# Designing a minibinder for a phage virion morphogenesis protein

The target is a phage virion morphogenesis protein from bacteria, possibly one domain of it.

Target sequence: MAFTLQFEVGGDVQLSRELRHISEGVKDFSVPLNLISRDFYEGQRATFEAEGAAEGKQKWPALSPAYRLWKDQRFPGRPLLVLRGNLSKAATDPKAPGAKHEVSKVQFRAGVDIPVNGWNLAALHQFGTRRMPQRKVIQLSEPQKLRWVQIFRRWYYELVAGTA

The binder is a 74-residue helical miniprotein.

Starting sequence: QDDGYTDDQKEMRLATMANTLTEMGYSAKQVGDFLDSILAFAKENYGSPELKEYNGLSPEEIVDKFLKYLKENQ

Backbone model:
């Protein structure tokens, strides 16, 4: 089976602990998790637009300096296909082929899985290889984590106030 | 030419070949010449048994095989 990239809210230990503390006694978080899903994909689109450098994250390294030189000479002005190809679509649109997206009562999952011809392009970028630098296709920014905590806190406060 | 790879996969494979050649000590010009040559070879030999010998090879294996081809056909 090809490697699958997934993100769950529980993937960050501090974020998971904070959300679990808020969540004691509540069984259905689909409302804040759907808001988090929306913010996740907005962040993914910004990340691809900025070549990795959204919200204080590092710009992705070039695939290959010699390849870039050759491509710029032969095809001036043409964009990198990693930014506009099947990987980009799957990482920025939950309905695209290769996108893995689920929101349940207790979990948000998002990932990219495009194992075409034995080549899982998302995994190759996410972890890098001997010959290719790492480019994290899925990586949360610190501002994004803070927004997700705020989404949960505001929702829980409104839930508690509504029951009063 | 439909070899079963998407366009962004093809780009990744070409870039991996370029990094492989660079690590072997080739200059940026030599890498560019290699890329020109292998793309021309694939176009000229579309559907041929010679091109089919490259099916299933990793980018690194393609570099080794095509470099041998170029040396033998000088």
């Amino acid at each position: 089976m090809a490697f699958t990239l997934q993100f769950e809210v529980g993937g960050d230990v501090q974020l998971s602990r904070e959300l679990r503390h808020i969540s004691e006694g509540v069984k259905d978080f689909s409302v804040p998790l759907n808001l988090i899903s929306r913010d996740f994909y907005e962040g993914q689109r910004a990340t691809f637009e900025a070549e990795g450098a959204a919200e204080g994250k590092q710009k992705w390294p070039a695939l290959s300096p010699a390849y870039r030189l050759w491509k710029d000479q032969r095809f001036p002005g043409r964009p990198l296909l990693v930014l506009r190809g099947n990987l980009s679509k799957a990482a920025t649109d939950p309905k695209a082929p290769g996108a893995k997206h689920e929101v349940s009562k207790v979990q948000f999952r998002a990932g990219v899985d495009i194992p075409v011809n034995g080549w899982n392009l998302a995994a190759l970028h996410q972890f890098g290889t001997r010959r290719m630098p790492q480019r994290k296709v899925i990586q949360l920014s610190e501002p994004q984590k803070l927004r997700w905590v705020q989404i949960f806190r505001r929702w829980y406060y409104e839930l508690v106030a509504g029951t009063a | 030419q439909d070899d079963g790879y998407t366009d962004d996969q093809k780009e990744m494979r070409l870039a991996t070949m370029a990094n492989t050649l660079t690590e072997m000590g080739y200059s940026a010009k030599q890498v560019g010449d290699f890329l020109d040559s292998i793309l021309a070879f694939a176009k000229e030999n579309y559907g041929s048994p010679e091109l089919k010998e490259y099916n299933g090879l990793s980018p690194e294996e393609i570099v080794d095989k095509f470099l041998k081809y170029l040396k033998e056909n000088q």

The target site includes a helix bearing Tyr67, Trp70 and Arg74, a hydrophobic patch around Trp119 and Leu121, and a loop carrying Arg130 and Arg131. All structures and binding outcomes here come from computation, not experiment. Each design makes one substitution in the binder's parent sequence, meaning the best so far, and is compared with that parent. Only improvements are carried forward.

## The N-terminal loop and the binder helices

Binder Asp3, in the N-terminal loop, only grazes target Asn117. Should we expect D3E to leave binding intact, or change it?

Result: Predicted binding changes for the worse. Glu3 still only grazes Asn117. Binder Leu14 gains contact with target Trp70, while binder Ala15 and Asn19 lose contact with target Leu63. Nothing at position 3 itself explains the decline.

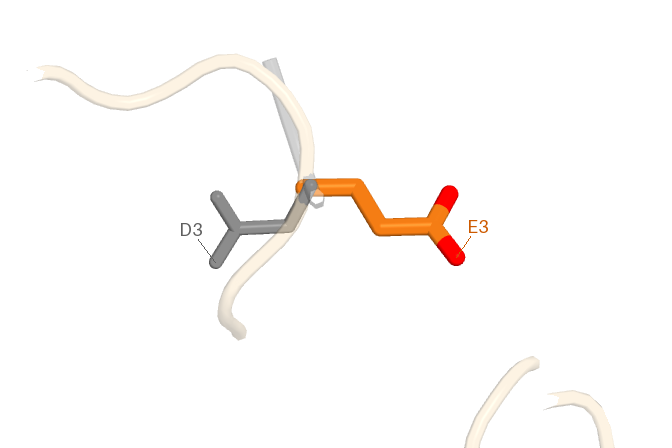
D3E, with no target residue near enough to draw; in the close-ups, old side chains are gray, new ones orange and target residues blue. Dashes in these pictures mark polar contacts in a single prediction; the text counts only contacts that most of the models share.

Binder Asp36, on helix 2, hydrogen-bonds to target Trp70 and forms a salt bridge with Arg74. Is the D36H design a stronger binder?

Result: No, it is predicted to be far weaker. No reliable bound structure emerges. Histidine is bulkier and lacks the negative charge, so it probably cannot replace the pairing with Arg74.

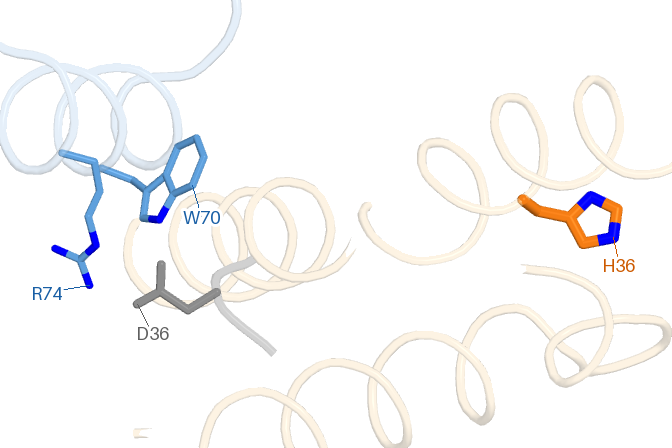
D36H laid onto the parent's pose, with target Trp70 and Arg74.

Binder Ala15, on helix 1, rests against target Leu63 and Tyr67. Is A15T a good or bad idea for binding?

Result: A bad idea, as modelled binding drops. Thr15 keeps Leu63 but loses Tyr67, and binder Gln9, Met12 and Arg13 lose contacts with target Trp119. A branched, polar side chain may fit this snug spot poorly and shift the helix.

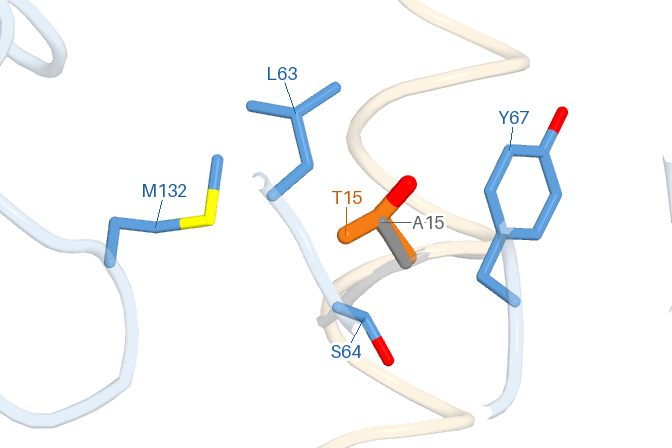
A15T with target Leu63, Ser64, Tyr67 and Met132.

Binder Glu60, on helix 4, just brushes target Arg131. How does E60Y compare with the parent sequence in affinity?

Result: It falls far short in the prediction, with no trustworthy placement on the target. A large, uncharged ring may be a poor partner for this arginine-bearing loop.

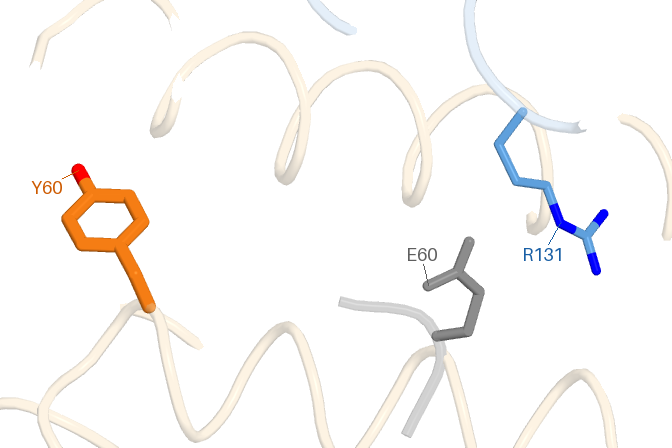
E60Y laid onto the parent's pose, with target Arg131.

## Polar residues of helix 1

Binder Glu11 lies among target Leu63, Tyr67, Leu80 and Leu81. It hydrogen-bonds to Tyr67 and the Leu81 backbone and forms a salt bridge with target Lys71. Does E11T preserve binding, or alter it?

Result: It alters predicted binding, much for the worse, and the complex becomes uncertain. Threonine likely lacks both the reach and the charge to sustain this network.

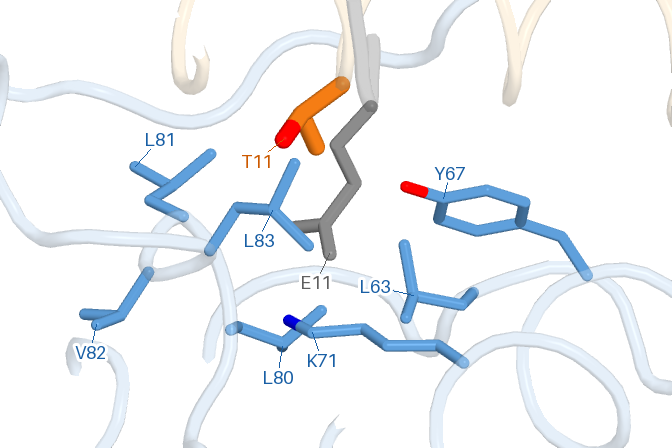
E11T with nearby target residues, including Tyr67, Lys71 and Leu81.

Binder Asn19 hydrogen-bonds to target Ser64 and to the backbones of Leu63 and Arg131. Does N19W make a stronger binder?

Result: No, a far weaker one is predicted, without a dependable bound arrangement. Asparagine bridges separate target loops with a small amide, and a bulky indole probably cannot fit the same way.

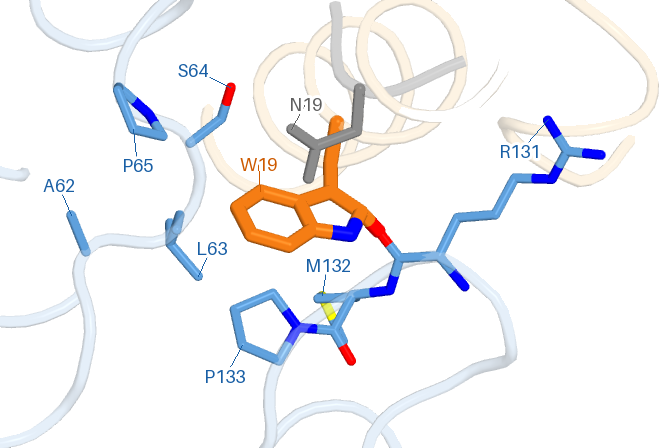
N19W with nearby target residues, including Leu63, Ser64 and Arg131.

Binder Gln9 touches target Val116 and Leu121 and hydrogen-bonds to the backbones of Val116 and Trp119. Is Q9N a good move or a bad one?

Result: A bad one, since computed affinity falls. Asn9 retains only the packing against Val116, and binder Glu11 loses its bond to target Tyr67, although some contacts form elsewhere. With one methylene fewer, the amide seems unable to reach the target backbone.

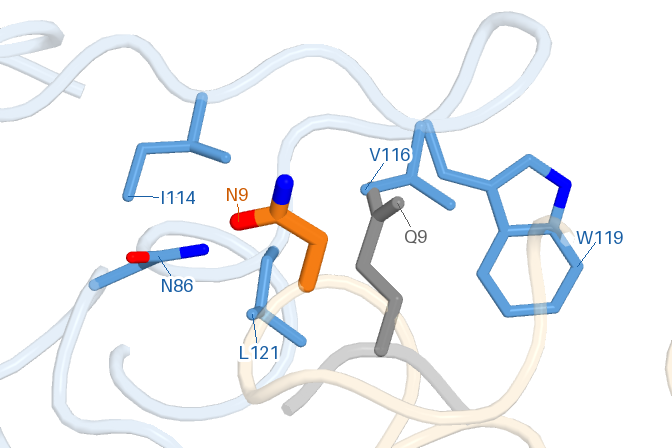
Q9N with nearby target residues, including Val116, Trp119 and Leu121.

## The edges of the interface

Binder Glu60 still makes only glancing contact with target Arg131. How does E60Q measure up to the parent sequence?

Result: Its predicted affinity falls short. Gln60 gains a hydrogen bond to Arg131, but binder Asn19 loses its bond to target Leu63 and its packing against Ser64. The new bond may not repay the loss of negative charge beside the arginines.

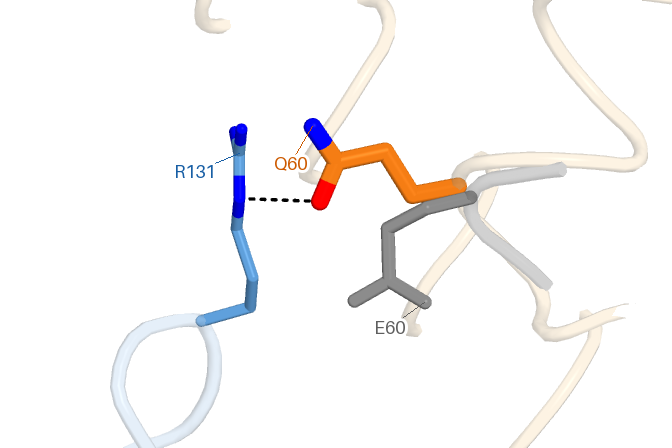
E60Q with target Arg131.

Binder Gly4, in the N-terminal loop, lightly touches target Val116 and Asn117. Should G4S leave binding as it is, or change it?

Result: Modelled binding changes greatly for the worse, and the binder cannot be placed with confidence. The loop may need a backbone shape that glycine adopts easily, or may lack room for a side chain.

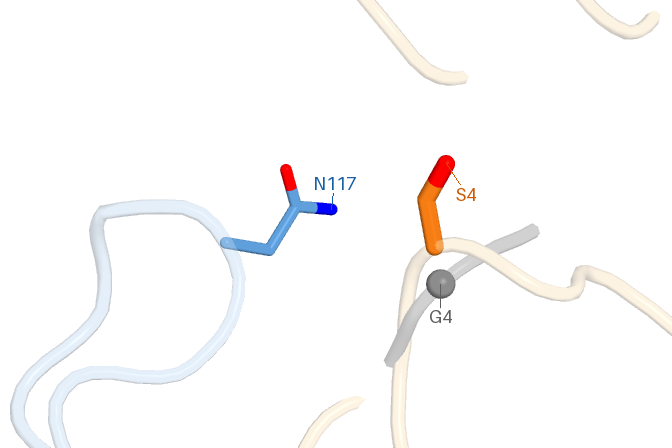
G4S laid onto the parent's pose, with target Asn117.

Binder Ala28, on helix 2, scarcely reaches target Ala66 and Leu69. Is the A28M design a stronger binder?

Result: No, it is predicted to bind about as well, so the parent keeps alanine. Met28 lies against target Pro65, Ala66 and Leu69. The cost of ordering a flexible side chain may cancel the benefit of this extra contact.

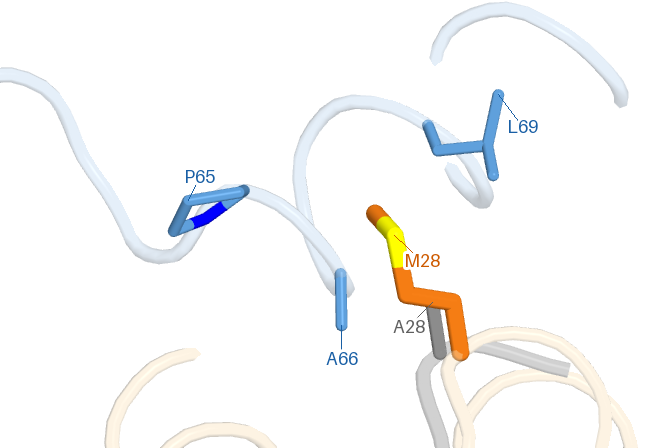
A28M with target Pro65, Ala66 and Leu69.

## Along helices 1 and 2

Binder Arg13 lies against target Trp119. Is R13E a good or bad idea for binding?

Result: A bad idea, with a steep drop in predicted binding and no credible model of the complex. An aromatic face suits arginine's flat, positive end, and a carboxylate probably forfeits that attraction.

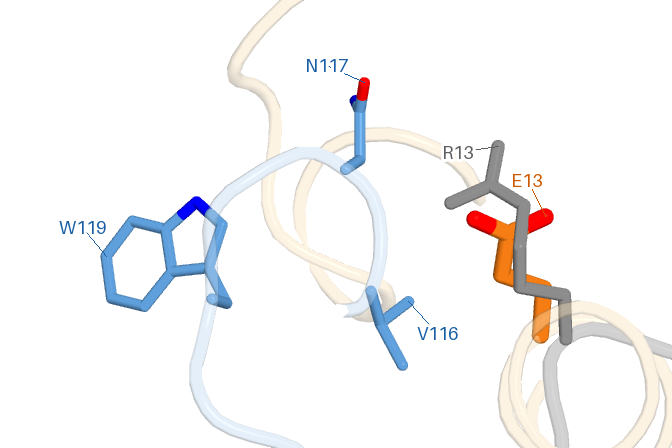
R13E with target Val116, Asn117 and Trp119.

Binder Asp8 nestles among target Leu81, Gly85, Asn86 and Leu121, hydrogen-bonding to the backbones of Asn86 and Leu87. How does D8S compare with the parent sequence?

Result: Its computed affinity is far lower, and its position on the target is unresolved. Aspartate appears to cap the start of a target helix, where backbone NH groups favor a negative charge. Short, neutral serine would do this less well.

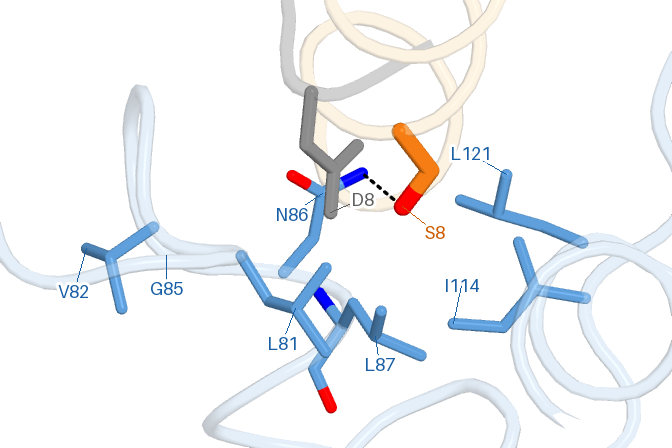
D8S with nearby target residues, including Gly85, Asn86 and Leu87.

Binder Met12 sits in a pocket formed by target Trp119, Leu121, Leu124, His125 and Met132. Will M12R leave binding intact, or change it?

Result: Predicted binding becomes far worse, and no convincing complex forms. Arginine is long and flexible like methionine, but burying its charge in a largely hydrophobic pocket is probably costly.

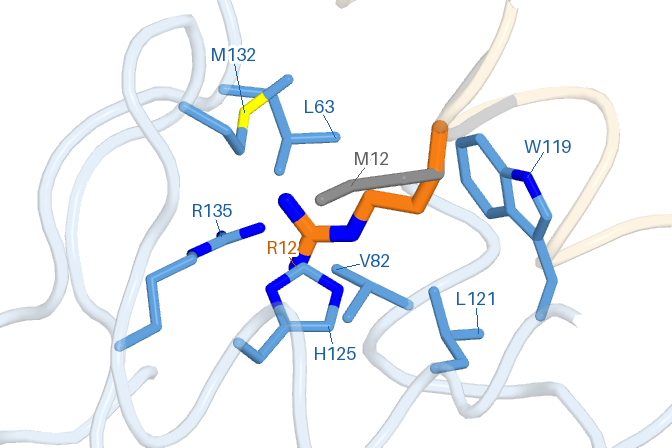
M12R laid onto the parent's pose, with target residues including Trp119, Leu121, His125 and Met132.

Binder Asn19 links target Leu63, Ser64 and Arg131 through hydrogen bonds. Does N19H bind more strongly?

Result: No, it is expected to bind more weakly. His19 only skims target Ser64, Arg131 and Met132, and binder Glu23 loses its salt bridge to Arg131. Like tryptophan, histidine apparently cannot reproduce the amide's bonding geometry, though the smaller ring does less harm.

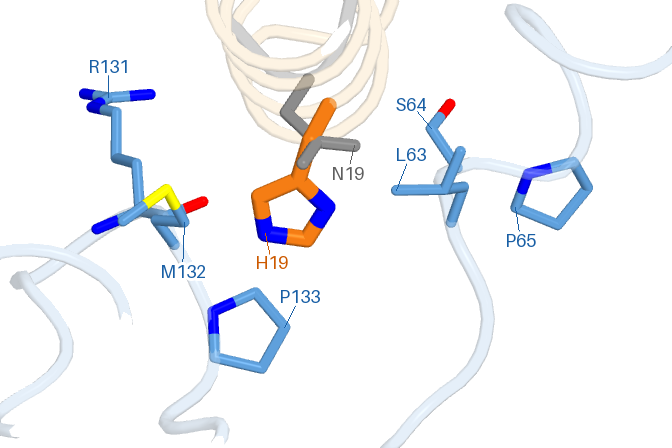
N19H with nearby target residues, including Ser64, Arg131 and Met132.

Binder Ile38, on helix 2, has no consistent contact with the target. Does I38L help or hurt?

Result: It hurts, lowering predicted affinity. Leu38 has no lasting target contact either, yet binder Asn19 loses contacts with target Leu63 and Ser64, and binder Pro59 parts from target Trp119. Altered packing within the binder may be passed on to the interface.

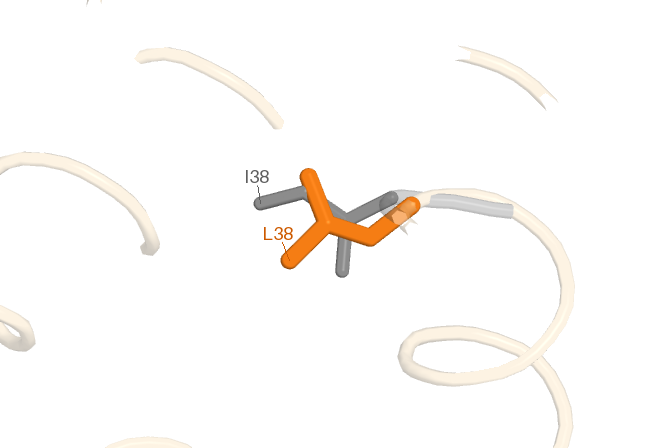
I38L, with no target residue near enough to draw.

Binder Ala15 tucks its methyl group against target Leu63 and Tyr67. How does A15S fare against the parent sequence?

Result: It falls far short in modelled affinity, with no reliable binding geometry. Serine is scarcely larger than alanine, so the likelier problem is a hydroxyl in a nonpolar spot. Threonine's methyl group may have partly offset the same penalty.

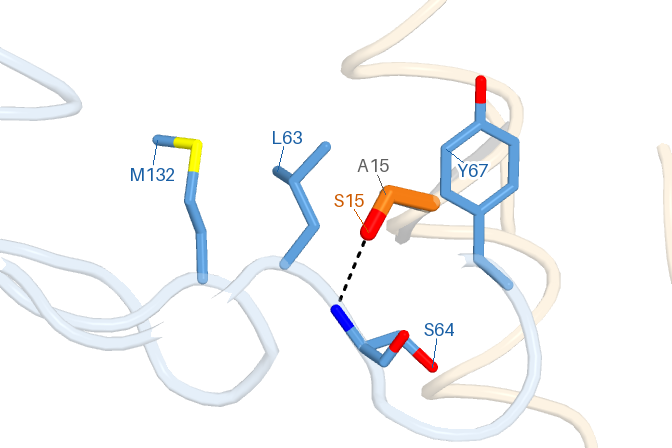
A15S with target Leu63, Ser64, Tyr67 and Met132.

## Helix 4 and the start of helix 2

Binder Glu60 sits at the limit of contact with target Arg131. Should we expect E60D to preserve binding, or change it?

Result: Predicted binding changes for the better, and E60D joins the parent sequence. Asp60 contacts target Arg130 and Arg131 and hydrogen-bonds to the Arg130 backbone. Binder Gln9, Leu14 and Thr16 gain packing, while binder Asn19 gives up its bonds to target Leu63 and Ser64. Unlike tyrosine or glutamine, aspartate keeps the charge, and its shorter side chain may let helix 4 settle against the loop.

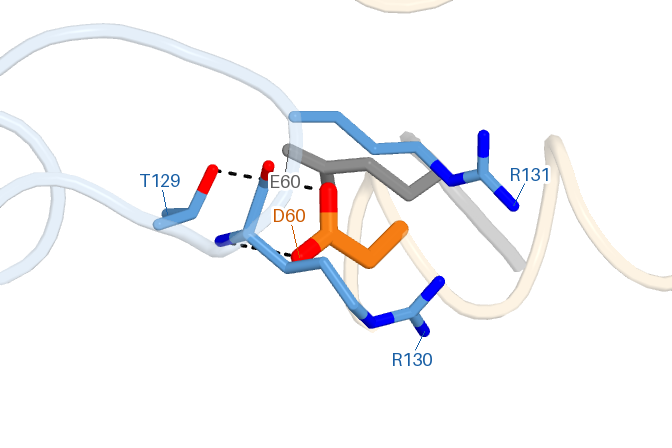
E60D with target Thr129, Arg130 and Arg131, the old binder laid onto the new pose.

In this parent sequence, binder Asp64 forms salt bridges with target Arg130 and Arg131. Is the D64N design a stronger binder?

Result: No, it is predicted to be weaker. Asn64 holds no stable target contact, and binder Asp60 loses its backbone bond to Arg130, although binder Glu23 regains its salt bridge to Arg131. Because asparagine is nearly the same size, the missing charge is the likely cause.

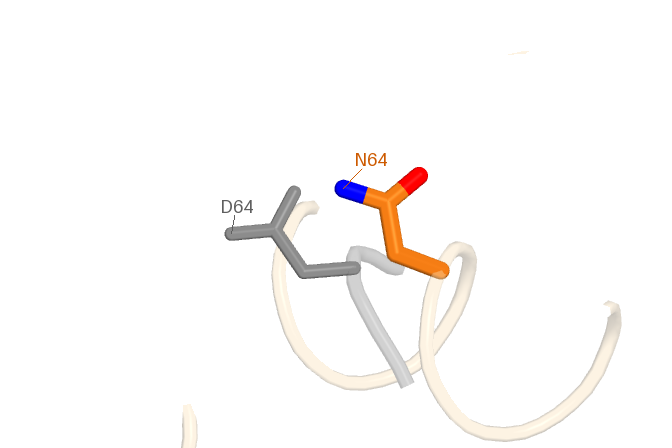
D64N, the old binder laid onto the new pose, with no target residue near enough to draw.

Binder Ala28 now rests against target Ala66. Is A28T a good or bad idea for binding?

Result: A good idea, as predicted affinity rises, and the substitution is kept. Thr28 touches the same Ala66, so the contacts do not explain the gain. A compact side chain may fill the space at less cost than methionine, though that was tested in a different parent.

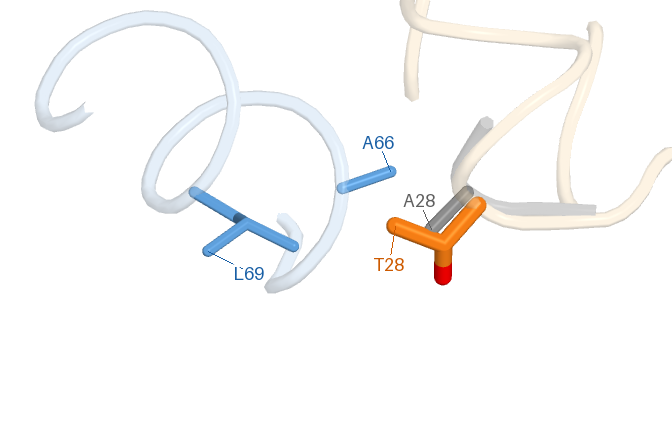
A28T with target Ala66 and Leu69.

## The whole interface

The best design combines E60D and A28T and is predicted to bind far better than the starting sequence, with a confidently modelled interface.

Final sequence: QDDGYTDDQKEMRLATMANTLTEMGYSTKQVGDFLDSILAFAKENYGSPELKEYNGLSPDEIVDKFLKYLKENQ

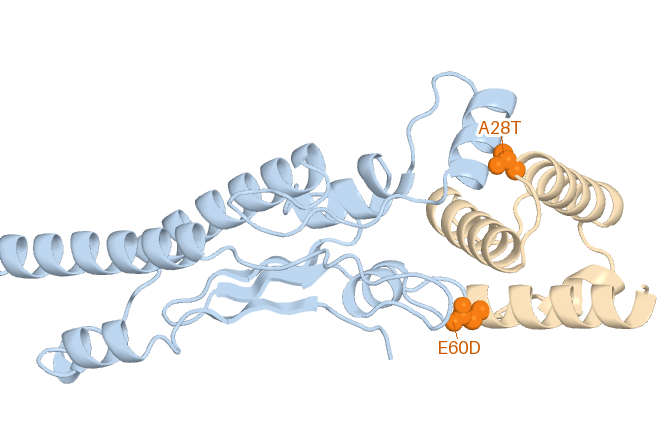
The final complex, with the target pale blue, the binder pale orange and the side chains introduced by E60D and A28T as orange spheres.

The predictions favor a binder anchored through helix 1. Its polar anchors are Asp8 against the backbone of target Asn86 and Leu87, Gln9 reaching the backbone of target Trp119, and Glu11 paired with target Tyr67 and Lys71. They also favor hydrophobic Met12 in the pocket, Arg13 against target Trp119, a small nonpolar alanine at position 15 and a compact amide at position 19.

Elsewhere on the binder, the predictions favor acidic residues facing the target's arginines: Asp36 for Arg74, and Asp60 and Asp64 for Arg130 and Arg131. Threonine is preferred at position 28 and glycine at position 4.

They argue against removing those negative charges, placing a charge at position 12 or reversing the one at 13, adding a hydroxyl at 15, or putting a ring at 19 or 60. Even conservative substitutions with little or no target contact, such as D3E and I38L, can lower predicted affinity.